Antibody Fv variants against the chaperone CbpA

The binder covered a set of strands and adjoining loops on the DnaJ-class molecular chaperone CbpA from Alphaproteobacteria. This surface combined hydrophobic patches, exposed backbone and several basic side chains.

Target sequence: MSVHIRPHPLFTRQGDDVQMDLPIGLDEAVLGARVEVPTIHGRVRVTVPKGASSGHTLRLRGKGIRRGHGPGHGDQLVRLRIVLPPEVDEDLTRFMEDWRTRHPFDPRARMKGAAP

Starting design: VH: QVQLVESGGGVVRPGRSLRLSCAASGFTFSNYNMNWVRQAPGKGLEWVAYISVGDLIIYYRDSVKGRFTISRDDSKNTLYLQMNSLRTEDTAVYYCARDGWDFARWYTIHSGIGVWGLGTTVTVSS VL: DIVMTQSPLSLSVTPGEPASISCRSSQSLGDEYIVDDLDWYLQKPGHSPQLLIYLDDSRASGVPDRFSGSGSGTEYTLKISRVEAEDVGVYYCMQGFEGPRTFGQGTKLEIK

Here is the predicted structure of the unmutated complex.
Amino acid sequence: MSVHIRPHPLFTRQGDDVQMDLPIGLDEAVLGARVEVPTIHGRVRVTVPKGASSGHTLRLRGKGIRRGHGPGHGDQLVRLRIVLPPEVDEDLTRFMEDWRTRHPFDPRARMKGAAP
Amino acid sequence: QVQLVESGGGVVRPGRSLRLSCAASGFTFSNYNMNWVRQAPGKGLEWVAYISVGDLIIYYRDSVKGRFTISRDDSKNTLYLQMNSLRTEDTAVYYCARDGWDFARWYTIHSGIGVWGLGTTVTVSS
Amino acid sequence: DIVMTQSPLSLSVTPGEPASISCRSSQSLGDEYIVDDLDWYLQKPGHSPQLLIYLDDSRASGVPDRFSGSGSGTEYTLKISRVEAEDVGVYYCMQGFEGPRTFGQGTKLEIK
């Protein structure tokens, strides 16, 4: 049963586990961060590792739903999603122009072996 | 104005029951996890019970487990604590307390137990 | 349950002087990703408790910056850089890492 925790846009139930997407800033993804994350057990502070890409999942042990049989709880799965500022200003634009000139990177290089 | 008002305390003999109520106002009650915390005369704070949004997680301190039942009625903005088989060591002021996190607006809410009622007194004596 | 042990249990401080209260947990209040799930509360005489510090080092709204929290693992400290008369009361730490919450036994702060 997929249980939406009482119109909770943040959480999706998966068995005893709870899953959410956590938006993080570009700077937080690059530098790492300590961010506050909601759980059904209360809010916690979580370490986002340096260099985390979207799709990276943090497992918060014991922060899921009570197990149907036996003691304890499932986990909360926090899937990171990098988001940009609502508007990209001139400072960021200029910085990124300089950056890409000196640091070529093709995020789609691995797609050459698979259909687009 | 955010407010929690406890009621239902009183003087009872051991073995009897009481039901505490906590009326919430000034916030969307159904979006918050809730606690009962007690304080015996001249003693420190003692957490008693917790209930999450959606009643998905309920915790009790060991000494009240099986005797106390925490519940909530979101349509009435009310938290309850049913206390059965009361003992003299349950004598305390009982506080209703809100966790500091709003599940709908979590990025703007303080963590921790940030809103407390004034408490209601339960005395269990012969 | 996680046992929270405070020291000292009582503290007398001259106004304007610093104060420090320690809280030790029987096990770590964090794990691989979760850090520092420790709060501090003040109960002034005749009042309900109030939140001072949450998640080890974050001040609650309206709490003066003379209050600060620090620590990790099993050792946590609340510091008051300059004690004022309004700071009188009993200070409690509380862990929220394990589902059943637990408070320390309290530290009474008085003015000399």

All structures and all shifts in binding described here came from computation, and none was checked by experiment. Binder residues are labelled heavy or light and numbered sequentially along each chain, rather than by an antibody scheme.

In the starting design, the first incumbent, heavy CDR-H2 lay against target I40 and H41, while CDR-H3 reached target H8, L10, F11, P38 and R43. Light CDR-L1 paired with the backbone of target R45 and T47, and CDR-L2 gathered around R45.

1. The first variant was heavy F103Y + light D56L. Heavy F103, in CDR-H3, rested against target H8, F11 and I40, while light D56, in CDR-L2, had no stable contact. Predicted binding was greatly improved, and the variant became the incumbent. Heavy Y103 stayed against target I40 and hydrogen-bonded to the backbone of T39 and I40, while light L56 only grazed target R34. The added hydroxyl probably helped by engaging exposed backbone, although neither substitution was tested alone.

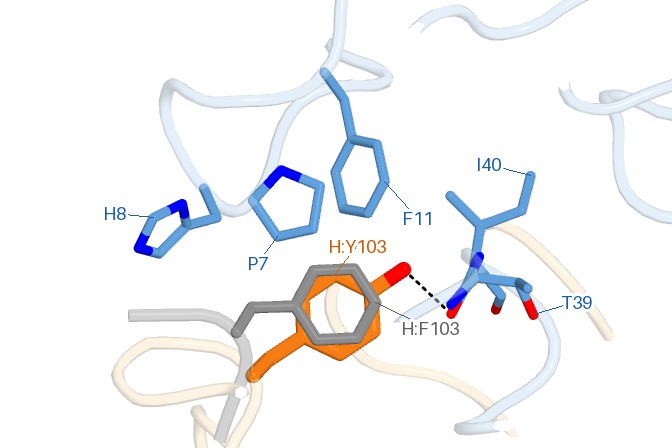
Heavy F103Y near target H8, F11, T39 and I40, with the old side chain in gray, the new one in orange and target residues in blue. Here and below, any dashes link polar atoms that lie close in one sampled model; only those that persist from model to model count as bonds in the text.

2. Heavy I57V shortened a CDR-H2 side chain that lay against target I40 and H41. Computed binding stayed about level, and the incumbent was kept. Valine reached both of the same residues, suggesting that the extra carbon of isoleucine contributed little.

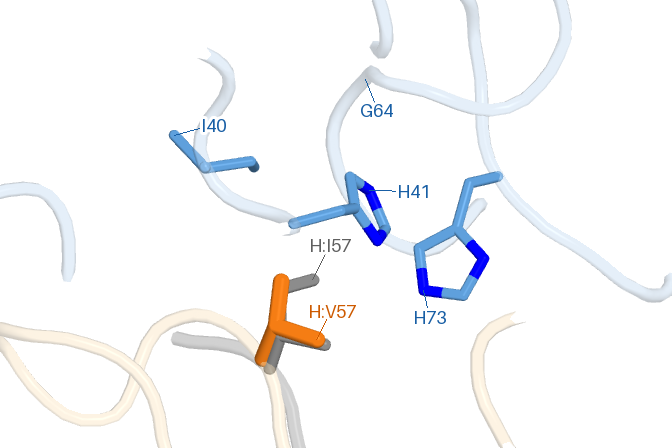
Heavy I57V beside target I40, H41, G64 and H73.

3. Heavy W106F replaced a CDR-H3 tryptophan that touched target L10 and P38 and formed a backbone hydrogen bond to R43. Predicted binding was essentially unchanged, so the substitution was not carried forward. Phenylalanine lost the hydrogen bond but retained both nonpolar contacts, which apparently sufficed in this setting.

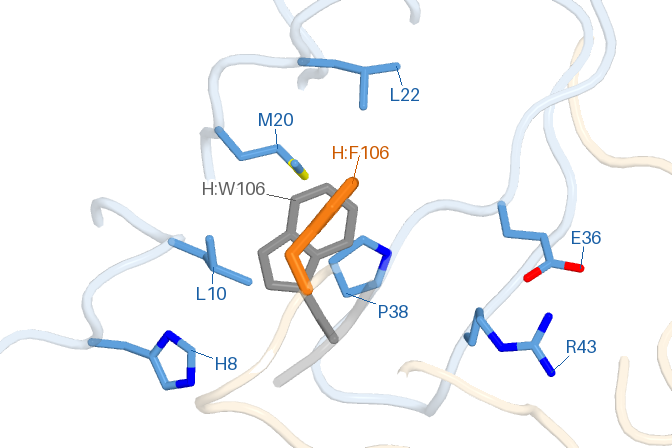
Heavy W106F among target L10, M20, L22, P38 and R43.

4. In CDR-L2, light S58G removed a serine that hydrogen-bonded to target R45. The modelled interface was neither clearly better nor worse, and the incumbent stood. Glycine made only glancing contact with R45, and a few heavy CDR-H3 contacts also lapsed. The serine's bond may have been dispensable because other light residues held the same arginine.

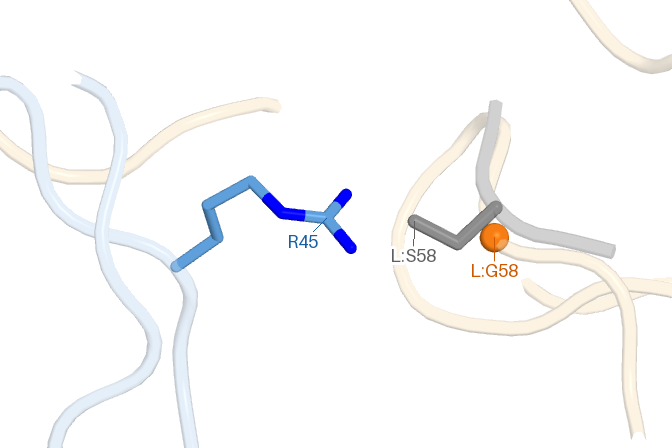
Light S58G next to target R45.

5. Light R101K exchanged one basic residue for another in CDR-L3, where arginine hydrogen-bonded to the backbone of target H41. Computed binding held roughly steady, leaving the incumbent in place. Lysine found no lasting target contact, so this bond too seemed to carry little weight.

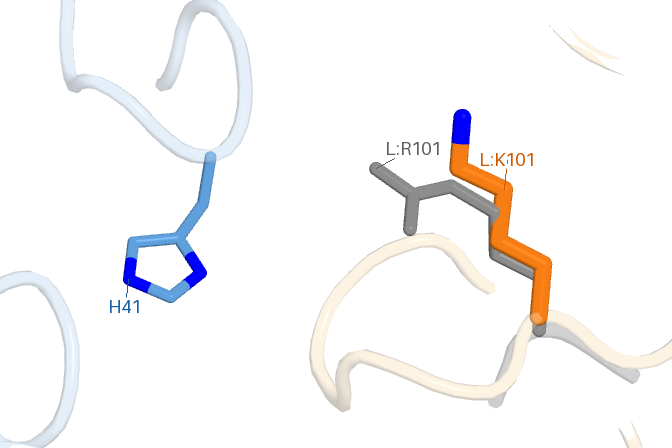
Light R101K with target H41.

6. Heavy W106I + heavy S111L altered two CDR-H3 positions. The tryptophan contacted target L10, P38 and R43, and the serine just brushed R43. Predicted binding was reduced, and the pair was dropped. Heavy I106 retained only target L10, while heavy L111 had no stable partner. Since phenylalanine had been tolerated at heavy 106, losing an aromatic face against target P38 was a plausible cause, but the leucine may have contributed.

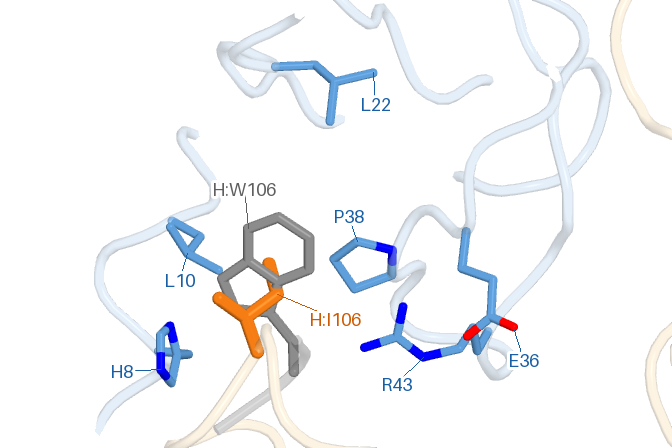
Heavy W106I among target L10, L22, P38 and R43.

7. Heavy S52Y + heavy A104L enlarged a CDR-H2 serine that grazed target I40 and a CDR-H3 alanine with no regular contact. The modelled interface deteriorated, and the incumbent remained. Heavy Y52 lay against target H41 and hydrogen-bonded to it, while heavy L104 skimmed target R6, P7 and H8. However, heavy Y50 and I57 lost their hold on H41, so the added bulk may have displaced existing interactions.

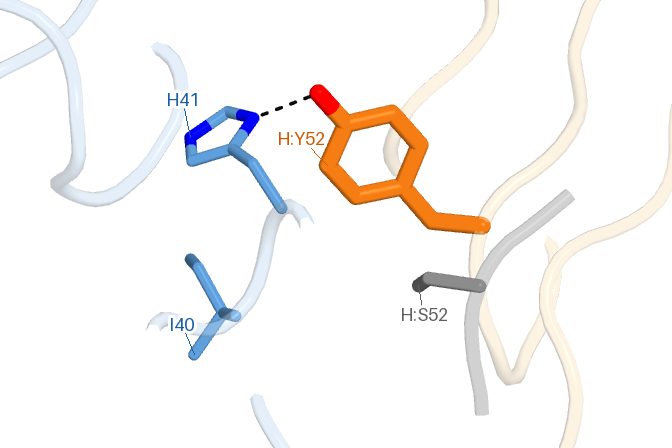
Heavy S52Y beside target I40 and H41.

8. In heavy V53T + heavy S111K, the original CDR-H2 valine had no consistent contact, and the serine lightly touched target R43. Computed binding went down, so neither substitution was kept. Heavy T53 hydrogen-bonded to target H8, heavy K111 remained at the fringe of R43, and heavy W106 lost its backbone bond to that arginine. Placing a positive charge near R43 may have been unfavorable, though the pairing left the cause open.

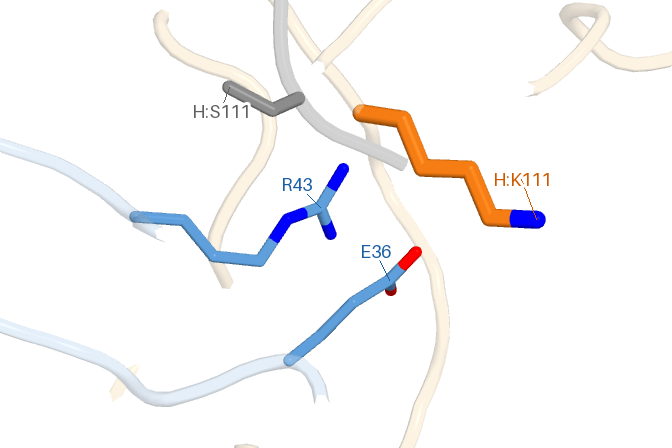
Heavy S111K near target E36 and R43.

9. Heavy W101F put a smaller ring in CDR-H3, where tryptophan spanned target P38, T39, G42 and R43. The modelled interface improved, making this variant the incumbent. Phenylalanine kept the contacts with P38 and R43. Elsewhere, heavy V53 gained contact with target H8, and heavy W106 lost its backbone bond to R43. The gain belonged to this single substitution, perhaps because a smaller hydrophobic group fitted the target loop more easily.

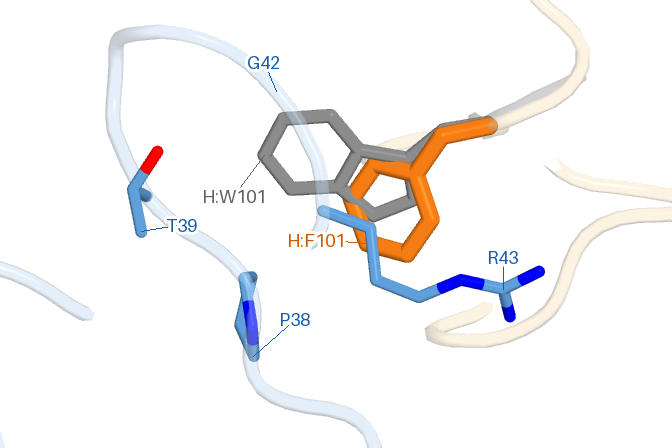
Heavy W101F against target P38, T39, G42 and R43.

10. Heavy T108Y + light F97D changed a CDR-H3 threonine without a stable contact and a CDR-L3 phenylalanine whose backbone hydrogen-bonded to target K63. Predicted binding was sharply reduced, and the incumbent was retained. Light D97 preserved the backbone bond, heavy Y108 only brushed target R43, and heavy Y103 lost contact with target H8. These modest differences did not explain so large a drop.

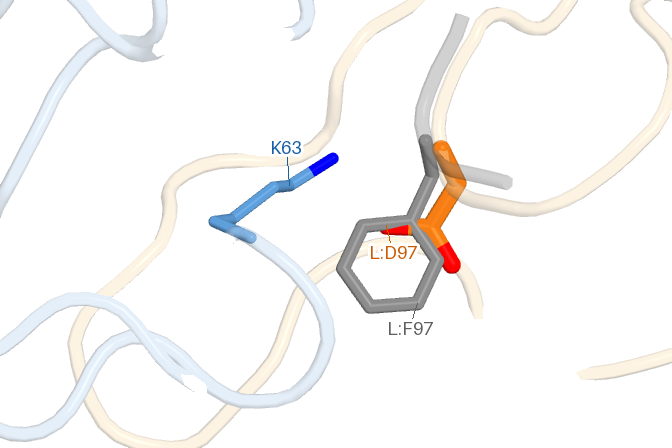
Light F97D next to target K63.

11. Heavy Y59L + light L55Q involved CDR-H2 and CDR-L2. The tyrosine touched target H41 and H73 and hydrogen-bonded to H73. The leucine lay across target E36, V44 and R45, with a backbone bond to R45. Computed binding went down, and the variant was set aside. Heavy L59 scarcely reached H73, while light Q55 kept V44 and R45, lost E36 and hydrogen-bonded instead to the backbone of target R43. Either the lost ring or the more polar side chain could have been responsible.

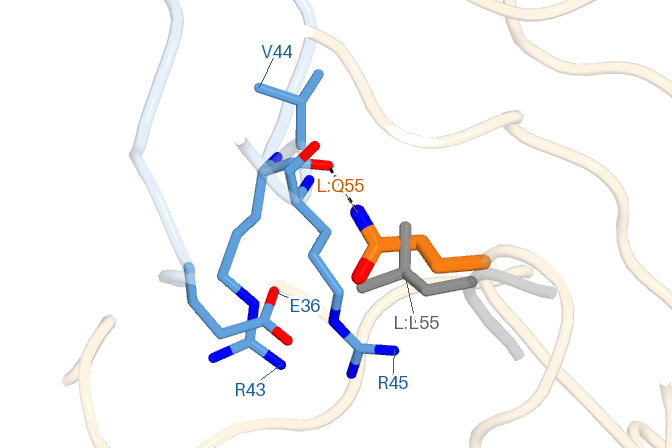
Light L55Q among target E36, R43, V44 and R45.

12. Heavy F101L + heavy S111D replaced the phenylalanine lying on target P38 and R43 and the serine at the edge of R43. Predicted binding was improved, and both substitutions entered the incumbent. Heavy L101 contacted target P38, G42 and R43, and neighboring heavy G100 gained a backbone hydrogen bond to R43. Heavy D111 made no persistent contact. Leucine may have let the loop settle closer, and aspartate may have complemented the basic surface from a distance, but their effects were not separated.

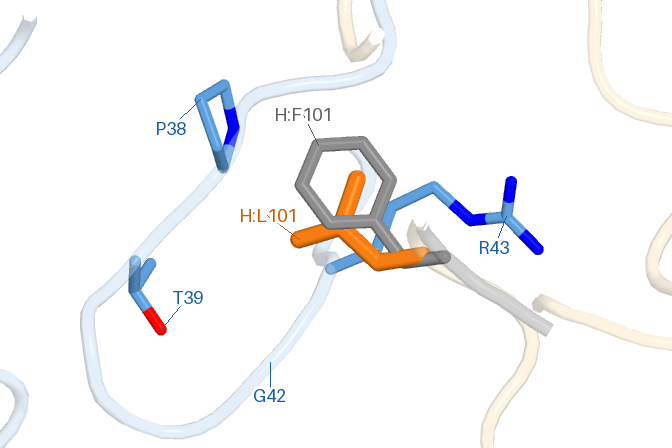
Heavy F101L against target P38, T39, G42 and R43.

13. Heavy Y50T removed a CDR-H2 tyrosine that hydrogen-bonded to the backbone of target H41. With predicted binding about the same, the incumbent stayed. Threonine had no steady hold on the target, and the bond between heavy G100 and target R43 also disappeared. Neither bond therefore appeared essential.

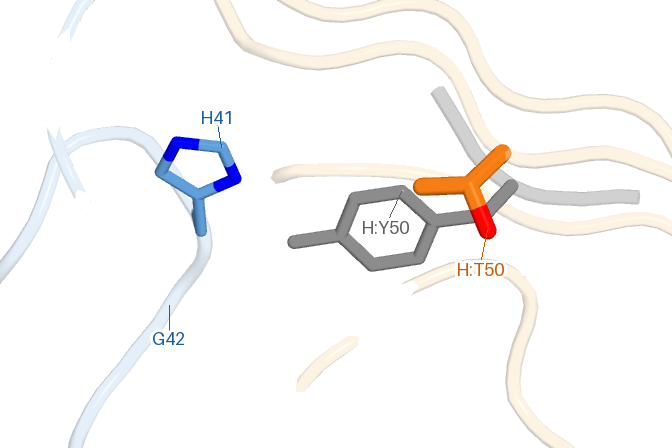
Heavy Y50T near target H41 and G42.

14. Heavy W106F was tried again, now in an incumbent whose tryptophan reached target M20 and L22 as well as L10 and P38. The modelled interface deteriorated, and tryptophan was kept. Phenylalanine covered only L10 and P38, and heavy G100 lost its bond to target R43. The contrast with variant 3 probably arose because the larger ring now occupied more of the hydrophobic patch, leaving more to lose.

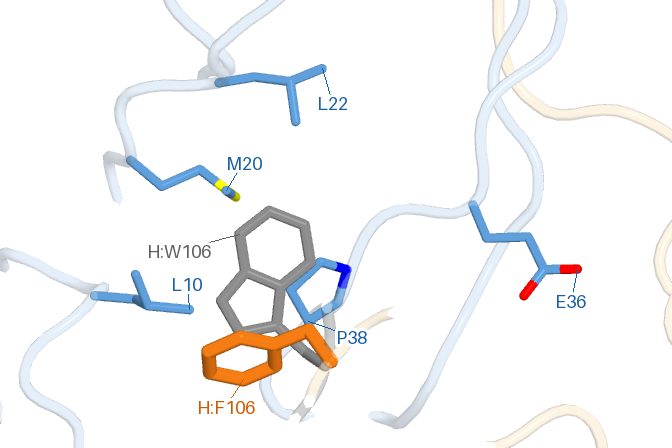
Heavy W106F among target L10, M20, L22, E36 and P38.

15. Heavy L101I + light F97S changed the leucine against target P38, G42 and R43 and the phenylalanine with a backbone bond to target K63. Computed binding went down, and the pair was not adopted. Both new residues retained those contacts, which left the result unexplained. Both variants that made light 97 polar fared worse, hinting at a role for its ring, but each carried another substitution.

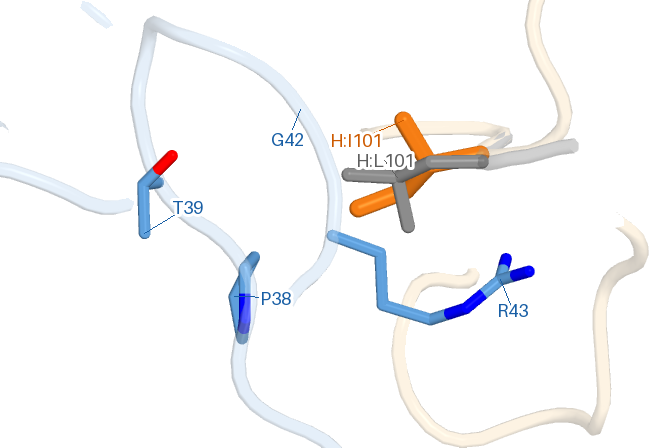
Heavy L101I against target P38, T39, G42 and R43.

The best design overall was variant 12, whose predicted binding was greatly improved over the start and whose interface was modelled with confidence. Relative to the start, it carried heavy W101L + heavy F103Y + heavy S111D + light D56L.

Final design: VH: QVQLVESGGGVVRPGRSLRLSCAASGFTFSNYNMNWVRQAPGKGLEWVAYISVGDLIIYYRDSVKGRFTISRDDSKNTLYLQMNSLRTEDTAVYYCARDGLDYARWYTIHDGIGVWGLGTTVTVSS VL: DIVMTQSPLSLSVTPGEPASISCRSSQSLGDEYIVDDLDWYLQKPGHSPQLLIYLLDSRASGVPDRFSGSGSGTEYTLKISRVEAEDVGVYYCMQGFEGPRTFGQGTKLEIK

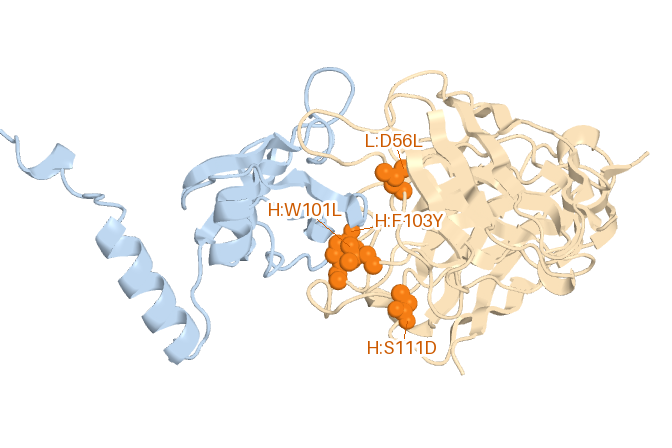
The whole final complex, with the target in pale blue, the binder in pale orange and side chains that differ from the start as orange spheres.

Against this target, the predictions favored a CDR-H3 with a hydrophobic residue smaller than tryptophan at heavy 101, facing target P38 and R43. They also favored tryptophan at heavy 106, covering target L10, M20, L22 and P38, and probably tyrosine at heavy 103, bonding to the backbone around target T39. That tyrosine, leucine at heavy 101, aspartate at heavy 111 and leucine at light 56 were each supported only as part of a pair.

The best model retained the backbone pairing of light Y33 and V35 with target T47 and R45, leucine at light 55 over target V44, and a salt bridge from light D57 to target R45. Individual hydrogen bonds from heavy Y50, light S58 and light R101 mattered little to computed binding. On the less certain evidence of paired substitutions, the predictions disfavored added bulk at heavy 52 and 104, lysine or leucine at heavy 111, loss of the ring at heavy 59, and polar replacements at light 55 or 97.